# Working an antibody Fv onto a DUF3011 domain, edit by edit

The target is a DUF3011 domain-containing protein from the bacterium Ahniella. DUF stands for "domain of unknown function", and the sequence below may be one domain of a longer protein.

Target sequence: MIRCESRENRQVRCPANVGRGEVEIVTQLSKSPCIEGSSYDYDQQSIWVSNGCRADFRVIAYVQAQLVRCESKEQRRRECPVQGRSIRFSRQLSKTACIENQTWGINRFGVWVDRGCRAEFEVR

The binder is an antibody Fv. HC is its heavy chain and LC its light chain, each numbered sequentially from its first residue.

Starting design: VH: QVQLVQSGAEVKKPGSSVKVSCKASGGIFKNYAFSWVRQAPGQGLEWMGGINALYGTTNYAQKFQGRVTITADESTSTAYMELSSLRSEDTAVYYCARNRAWSPGAKIIWGQGTMVTVSS VL: DIQMTQSPSTLSASVGDRVTITCRASRDIKNDLAWYQQKPGKAPKLLIYLASNLKSGVPSRFSGSGSGTEFTLTISSLQPDDFATYYCQQRFSLPSYTFGGGTKVEIK

Backbone model:
């Protein structure tokens, strides 16, 4: 929970680890309205308030797969660094076949593709 | 409350082009993705394409590839969809929608729709 | 493009009925499916995201389930406000976030 308060109508930016999530008001503290996109908004690293908005906020994290595209160009091996707990082959993008452990695979640093395999991978 | 306000209804002749605007009343423009969806009278929803302002990418449904152009103007917080070579089958309500560029659309908002009529 | 097949296309029901709508994807879309409600002359309204997450403010009689290629939207006890058209949408893969064909829920 992150408290962020606009005093004297001044803009205030409060650090927040939004990441790939969203921000919701837990409790509005001010009489002045807190309106998303107007008297408050956020990016992936912060919440800002203005126009007297004062509230307690929370970050709502969604568990969703990230898609990583890894493409072998000119038949050359490509290493695609990926940080996550699991990596799964999602779909083939190339006309050339993508064959596990032959033209693509997973190692401790991420995903590799080779021999013209182009594919999307799901990372959690 | 943030709203998406679209340009007004248009009547067009076959073979011409239409450009529909979608202005957001708030939010930091680069944090969003905009999508365009149309609905012909009595028909279902059809996704046309979108622009992700954070990543600077555009995507078009295969059916519209080559006829649709989606752009954005950060300075005016406005997204645009232009459809060329209009046919009577393009008569529809055209919606814009906006969601966070990094999120699955739990906070998606929609414009009011723009009726485009293509007739001779 | 991923094809989304929605069934039935039309459904007649009475207030209080349990209603189930099915959406089938042409390939594995994991849980990246959204459900929308639309009333005539209005923009669609998001009900459920990521297959099973109820959007804030949506009545708890709505629920979603499924993963992979097969998904359902359930209304546990149909209310007068629920007579509308419902759409699924895959949000798994570009270049097109494809919609299903829709299910019109009509009063019996």
């Amino acid at each position: 929970m992150i408290r962020c308060e606009s005093r004297e109508n001044r803009q205030v930016r409060c650090p927040a680890n939004v990441g790939r999530g969203e921000v919701e008001i837990v409790t509005q503290l001010s009489k002045s309205p807190c309106i998303e996109g107007s008297s408050y908004d956020y990016d992936q690293q912060s919440i800002w308030v203005s126009n007297g908005c004062r509230a307690d906020f929370r970050v709502i994290a969604y568990v969703q797969a990230q898609l990583v595209r890894c493409e072998s160009k000119e038949q050359r091996r490509r290493e695609c660094p990926v940080q996550g707990r699991s990596i799964r082959f999602s779909r083939q993008l190339s006309k050339t076949a993508c064959i596990e452990n032959q033209t693509w695979g997973i190692n401790r640093f991420g995903v590799w593709v080779d021999r013209g395999c182009r594919a999307e991978f799901e990372v959690r | 409350q943030v709203q998406l306000v679209q340009s007004g209804a248009e009547v067009k002749k076959p073979g011409s082009s239409v450009k529909v605007s979608c202005k957001a009343s708030g939010g930091i423009f680069k944090n969003y993705a905009f999508s365009w969806v149309r609905q012909a009278p009595g028909q279902g929803l059809e996704w046309m394409g979108g622009i992700n302002a954070l990543y600077g990418t555009t995507n078009y449904a295969q059916k519209f590839q080559g006829r649709v152009t989606i752009t954005a103007d950060e300075s005016t917080s406005t997204a645009y969809m232009e459809l060329s070579s209009l046919r009577s089958e393009d008569t529809a309500v055209y919606y814009c929608a906006r969601n966070r560029a990094w999120s699955p659309g739990a906070k998606i908002i929609w414009g009011q729709g723009t009726m485009v009529t293509v007739s001779s | 493009d991923i094809q989304m097949t929605q069934s039935p296309s039309t459904l007649s029901a009475s207030v209080g009925d349990r209603v189930t709508i099915t959406c089938r994807a042409s390939r594995d879309i994991k849980n990246d499916l959204a459900w929308y409600q639309q009333k005539p002359g209005k923009a669609p309204k998001l009900l459920i995201y990521l297959a099973s997450n109820l959007k804030s403010g949506v009545p708890s009689r709505f629920s979603g389930s499924g993963s992979g290629t097969e998904f359902t939207l359930t209304i546990s006890s149909l209310q007068p406000d629920d007579f509308a058209t419902y759409y699924c949408q895959q949000r798994f893969s570009l270049p097109s976030y494809t919609f299903g064909g829709g299910t019109k829920v009509e009063i019996k």

The target's site is a mix of strands and loops. It carries acids (E22, E24, E36, D41, D43), arginines (R20, R58, R69, R78, R91), aromatics (Y42, W48, Y62) and a greasy strip (I60, L67, V68). A binder therefore has to satisfy charge, hydrogen bonding and hydrophobic surface side by side.

All the structures and binding outcomes here were computed; none was measured in a lab. Each step changed the working design, meaning the best one so far.

## LC D32L

This step made one edit, D to L at position 32 in the first LC loop. The edited design was predicted to bind more tightly, and it became the working design. D32 had made no steady contact with the target, whereas L32 packed against the target's Y62. A likely reason is that a greasy side chain suits an aromatic neighbor better than a charged one does. The modelled pose also shifted, so some of the gain may have come from elsewhere: HC T57 picked up P81, and HC P104 picked up R20.

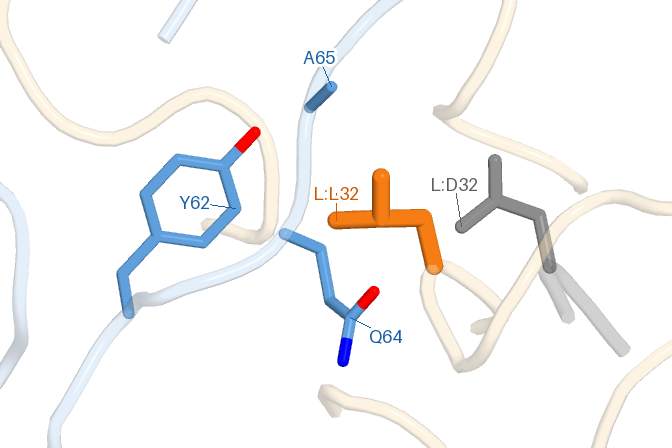
LC D32L, with the old side chain in gray, the new one in orange and the target's Y62, Q64 and A65 in blue. In every panel, a dashed line is a polar contact in that particular model; the description keeps to bonds found in a majority of the models.

## HC W102V

The edit was W to V at position 102, in the third HC loop. It was predicted to bind much more weakly, so the working design stayed as it was. W102 had lain against the target's R20, Y42, D43 and Q44, with a backbone hydrogen bond to R20. With V102, the model no longer settled on a trustworthy pose, so there are no new contacts to compare. The probable cause is size: valine is far too small to cover the surface that the tryptophan had covered.

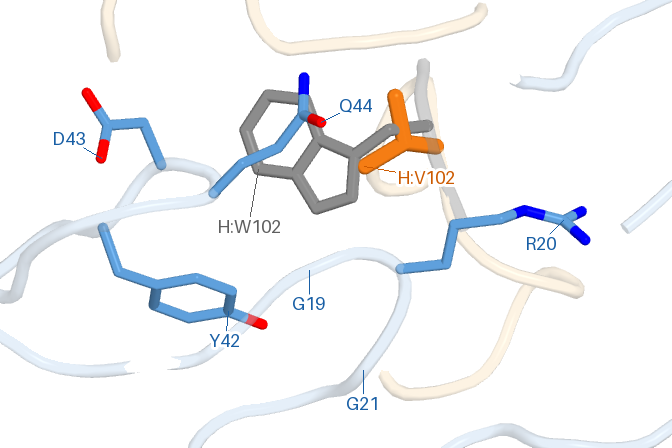
HC W102V beside the target's G19, R20, G21, Y42, D43 and Q44.

## HC N31M, LC N53R and LC L94Y

Three edits came together: N to M at position 31 in the first HC loop, N to R at position 53 in the second LC loop, and L to Y at position 94 in the third LC loop. The trio was predicted to bind more tightly and was carried forward. M31 packed on the target's D43 and W48, where N31 had held nothing steadily. R53 formed a salt bridge with E24 and packed on I60, though it also sat near the like-charged R58. Y94 kept the backbone hydrogen bonds to L67 and R69 that L94 had made, and added packing on V68. More buried side-chain surface may explain the gain, but the step can't say which edit mattered most.

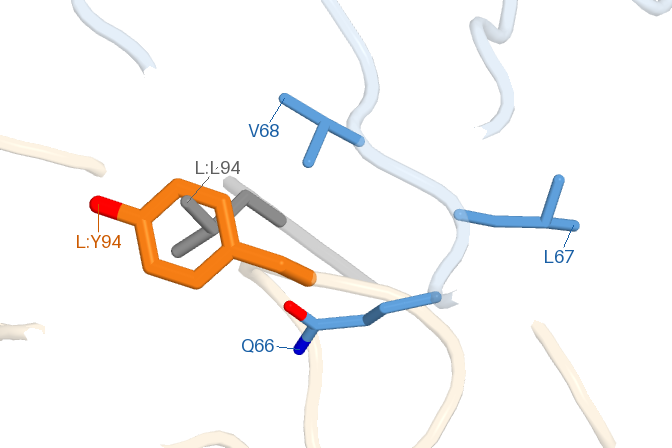
LC L94Y beside the target's Q66, L67 and V68.

## HC M31F, HC T57N, HC R100Y and LC Y49F

This step combined M to F at HC position 31, T to N at position 57 in the second HC loop, R to Y at position 100 in the third HC loop, and Y to F at LC framework position 49. Together they were predicted to bind more tightly, and all four joined the working design. F31 held the same two neighbors as M31, D43 and W48, and N57 stayed against P81. R100 had made salt bridges with E36 and D41; Y100 swapped them for hydrogen bonds to the same two acids and still packed on Y42. F49 gave up a hydrogen bond to E24 and packed on I60 instead. Aromatic rings can bury surface while paying less to shed water than a charged group does, which may have helped, but no single edit can be credited.

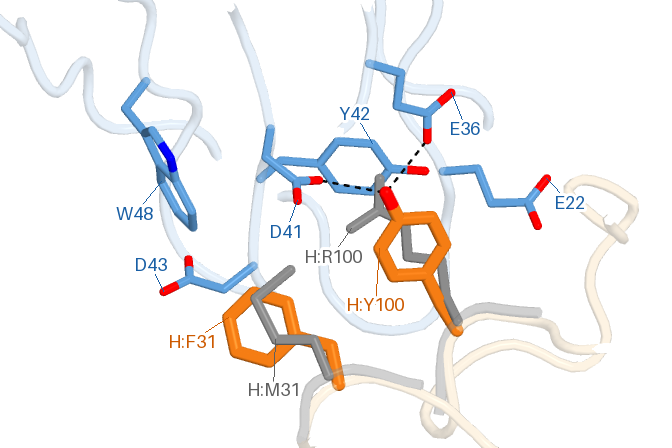
HC R100Y and HC M31F beside the target's E22, E36, D41, Y42, D43 and W48.

## LC K30Y, LC F49L, LC L50N and LC Y94K

Four LC edits were tried: K to Y at position 30, F to L at 49, L to N at 50 and Y to K at 94. The combination was predicted to bind much more weakly and was dropped. Y30 left Q64 for E122 and R124, and L49 moved from I60 to Y62. N50 lost most of the packing that L50 had on Y62. K94 lost both the backbone hydrogen bonds to L67 and R69 and the packing on V68. Polar or charged groups replacing greasy ones could account for part of the drop, though the four edits can't be separated.

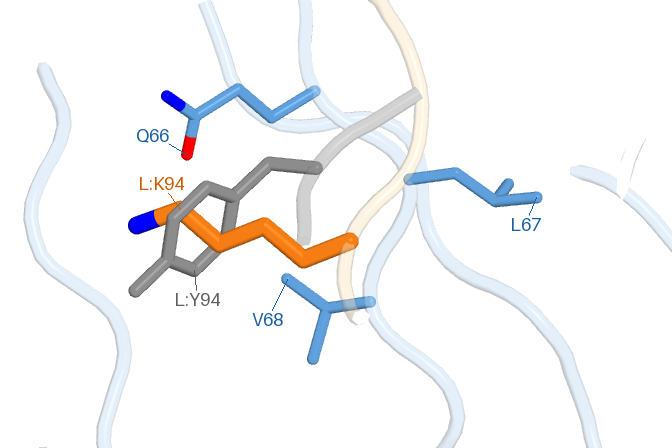
LC Y94K beside the target's Q66, L67 and V68.

## HC N59Q, LC L32A, LC R91N and LC Y97Q

The edits were N to Q at position 59 in the second HC loop, L to A at LC position 32, and R to N at 91 and Y to Q at 97, both in the third LC loop. This set, too, was predicted to bind much more weakly, and the working design was kept. Q59 lost the hydrogen bond that N59 made to R78, and Q97 lost the one from Y97 to Q66. N91 traded a backbone hydrogen bond to Q66 for a side-chain one to Q64. A32 no longer reached Y62 or Q66, probably because it is so small. Again, the blame can't be divided.

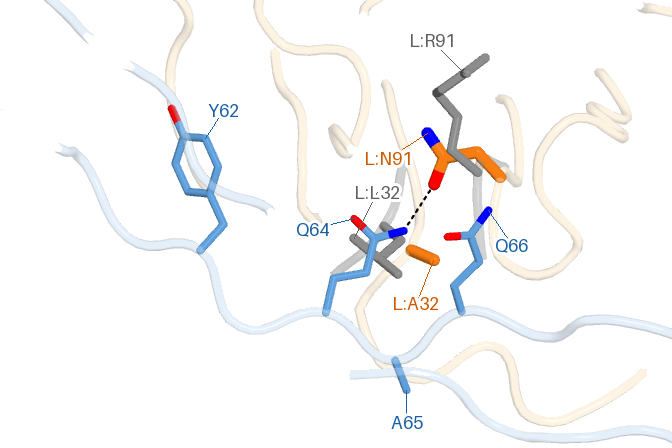
LC L32A and LC R91N beside the target's Y62, Q64, A65 and Q66.

## LC Y94P

Here Y to P at LC position 94 stood alone. It was predicted to bind much more weakly and was not kept. Y94's paired backbone hydrogen bonds to L67 and R69 disappeared, as did its packing on V68, leaving P94 against Q66. Proline has no backbone N-H to offer, which probably accounts for at least part of the loss.

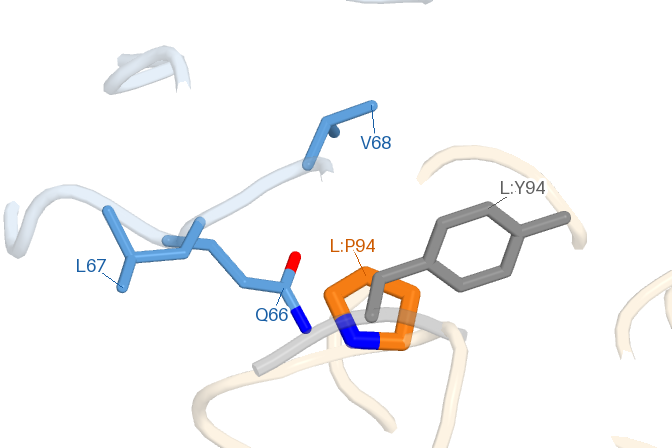
LC Y94P beside the target's Q66, L67 and V68.

## LC Y94R

The same position was tested again, with Y to R as the only edit. The result was a much weaker predicted binder, and Y94 stayed. Yet R94 kept the backbone hydrogen bonds to L67 and R69 and still packed on V68, so the local contacts don't explain the size of the drop. One possibility is the added positive charge, since R69 is close by.

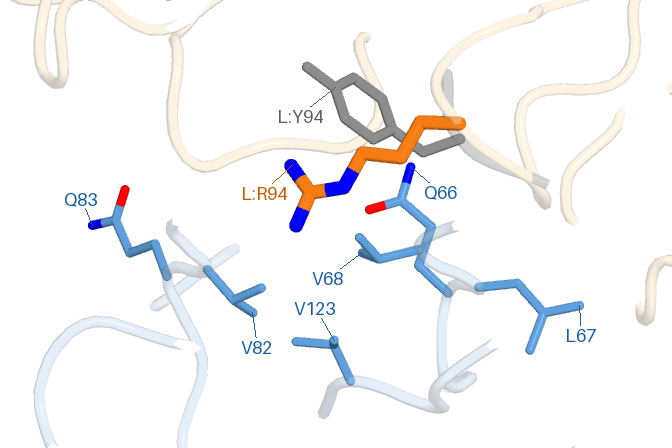
LC Y94R beside the target's Q66, L67, V68, V82, Q83 and V123.

## HC N59Y, HC S103Y, HC A106L and LC Y97I

This step joined N to Y at HC position 59, S to Y at 103 and A to L at 106, both in the third HC loop, and Y to I at LC position 97. It was predicted to bind much more weakly, and none of it was carried forward. Y103 gained R20, Q44 and Q83 but lost S103's hydrogen bonds to E22 and to the backbone of R20. L106 lost the backbone hydrogen bonds to E22 and Y62, Y59 lost R78, and I97 lost Q66. The pose also moved, and F31 came away from D43. Bulkier side chains may have been too large for the close fit here.

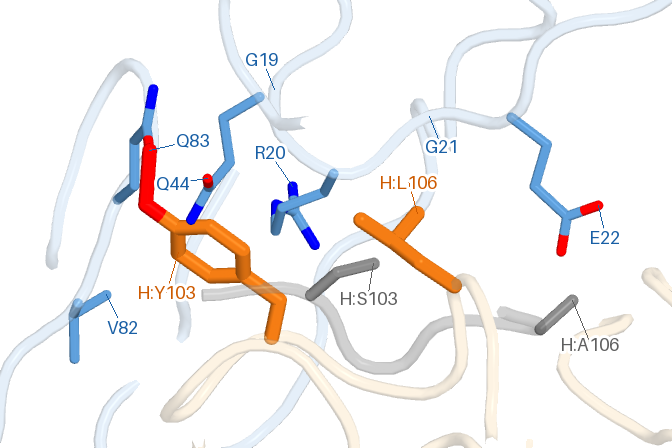
HC S103Y and HC A106L beside the target's G19, R20, G21, E22, Q44, V82 and Q83, with the old binder laid onto the new pose.

## LC F92Y

The single edit was F to Y at position 92, in the third LC loop. Predicted binding was about the same, so the working design did not change. Y92 repeated F92's packing on Q66 and L67 and its backbone hydrogen bond to L67. The two side chains differ by one hydroxyl, which apparently neither helped nor hurt.

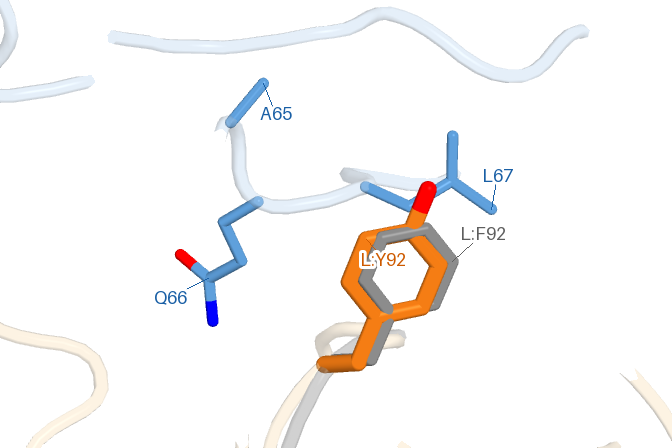
LC F92Y beside the target's A65, Q66 and L67.

## HC A106N, LC K30R and LC F92D

The edits were A to N at HC position 106, K to R at LC position 30 and F to D at LC position 92. As a group they were predicted to bind much more weakly and were set aside. N106 kept the backbone hydrogen bonds to E22 and Y62. R30 left Q64 for R124, with R88 also near, which put like charges together. D92 made a salt bridge with R124 but lost L67 and Q66. Swapping a greasy ring for an acid is a plausible culprit, though not an isolated one.

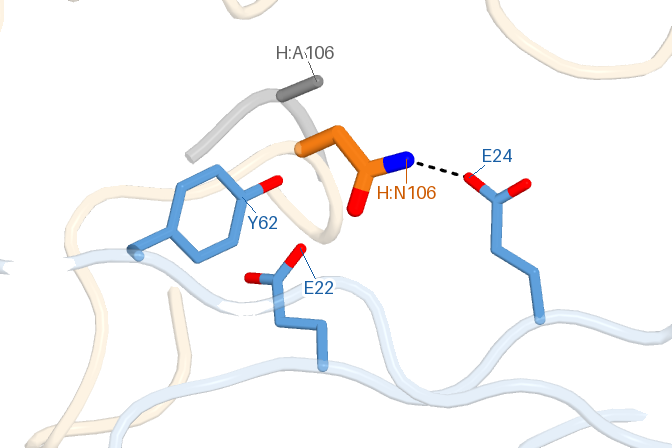
HC A106N beside the target's E22, E24 and Y62.

## HC S103N, HC K107Y and LC F49W

S to N at HC position 103 and K to Y at 107, in the same loop, were paired with F to W at LC position 49. The trio was predicted to bind much more weakly, and the working design stood. N103 kept its hydrogen bond to E22, and W49 actually gained packing, on E22 and Y62 as well as I60. K107 had bonded to E22 and V23 and made a salt bridge with E36; Y107 held nothing steadily. Losing a positive charge among acids fits the drop, but the edits weren't separated.

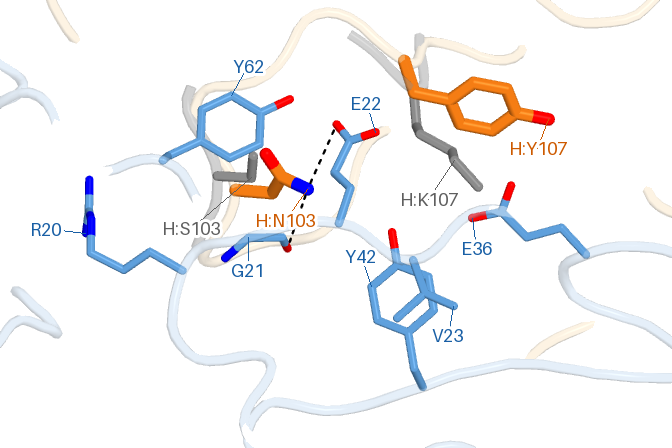
HC S103N and HC K107Y beside the target's R20, G21, E22, V23, E36, Y42 and Y62.

## LC Y97H

Y to H at LC position 97 was tried by itself. It was predicted to bind much more weakly and was not adopted. Y97 had made a hydrogen bond to Q66, and H97 made no steady contact. That lost bond is the likeliest local reason, although HC W102 also came off Q83 and LC L32 off Q66.

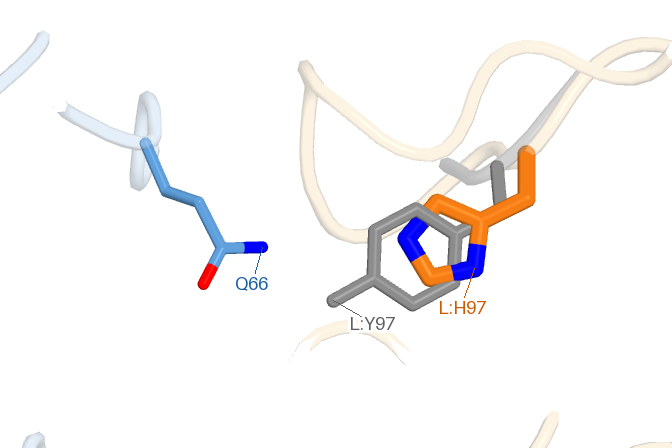
LC Y97H beside the target's Q66.

## HC Y32L, HC P104Y, LC L50M and LC F92L

Four edits came at once: Y to L at HC position 32, P to Y at HC position 104, L to M at LC position 50 and F to L at LC position 92. The design was predicted to bind much more weakly, so it went no further. Y104 gained contacts with R20 and Q64, and M50 still packed on Y62. L92 kept L67 but lost its packing on Q66, while L32 lost a slight touch on D41. The local changes don't account for so large a drop, though hydrogen bonds from W102 and S103 were lost nearby.

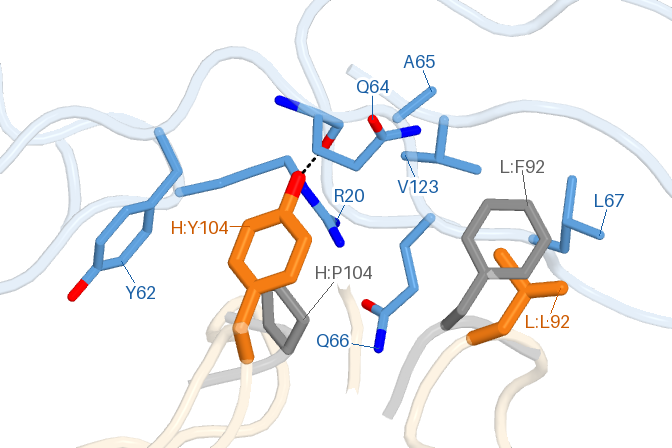
HC P104Y and LC F92L beside the target's R20, Y62, Q64, A65, Q66, L67 and V123.

## HC F31N, HC N52D, LC K30S and LC F49Y

The edits were F to N at HC position 31, N to D at position 52 in the second HC loop, K to S at LC position 30 and F to Y at LC position 49. This group was predicted to bind much more weakly, and the working design was retained. N31 lost W48 and had only a slight hold on D43. D52 gained P81, S30 kept only a trace of Q64, and Y49 lost I60. Less greasy surface against the target is a reasonable explanation for the set as a whole.

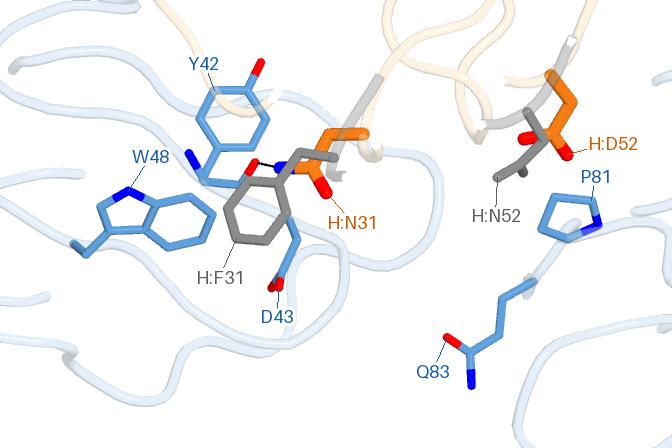
HC F31N and HC N52D beside the target's Y42, D43, W48, P81 and Q83.

## The final design

The best design overall was the one that emerged from the HC M31F, T57N, R100Y and LC Y49F step. It was predicted to bind far more tightly than the start.

Final design: VH: QVQLVQSGAEVKKPGSSVKVSCKASGGIFKFYAFSWVRQAPGQGLEWMGGINALYGNTNYAQKFQGRVTITADESTSTAYMELSSLRSEDTAVYYCARNYAWSPGAKIIWGQGTMVTVSS VL: DIQMTQSPSTLSASVGDRVTITCRASRDIKNLLAWYQQKPGKAPKLLIFLASRLKSGVPSRFSGSGSGTEFTLTISSLQPDDFATYYCQQRFSYPSYTFGGGTKVEIK

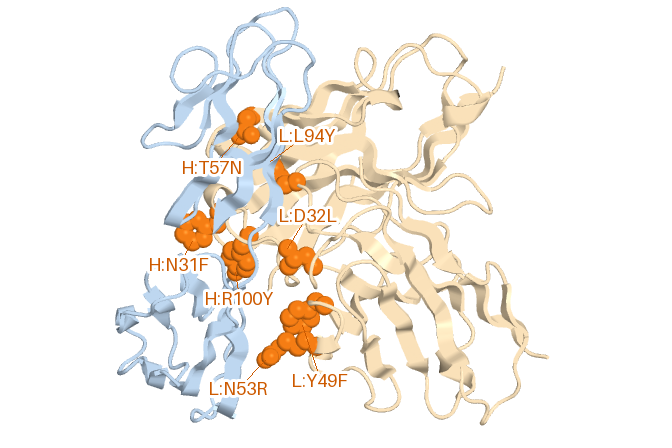
The whole final complex, with the target in pale blue, the binder in pale orange and the side chains that differ from the start as orange spheres.

## What this target wants from a binder

The predictions favor a large aromatic at HC 102, spread over R20, Y42, D43 and Q44; valine there failed alone. They favor tyrosine at LC 94, where proline and arginine each failed alone, so good backbone contacts aren't enough. Tyrosine is also favored at LC 97 to hold Q66, since histidine alone was much worse.

At LC 32, a greasy side chain facing Y62 beat an acid. At LC 92, phenylalanine and tyrosine looked interchangeable, while aspartate and leucine appeared only in sets that failed.

Other lessons are softer because edits came together. A greasy residue at HC 31 against W48, tyrosine at HC 100 near E36 and D41, and phenylalanine at LC 49 on I60 all belong to the best design. Lysine at HC 107 suits the acids E22 and E36, and small residues at HC 103 and 106 fit their hydrogen bonds. What the predictions advise against is shrinking HC 102, adding positive charge at LC 94, or giving up the bond to Q66 from LC 97.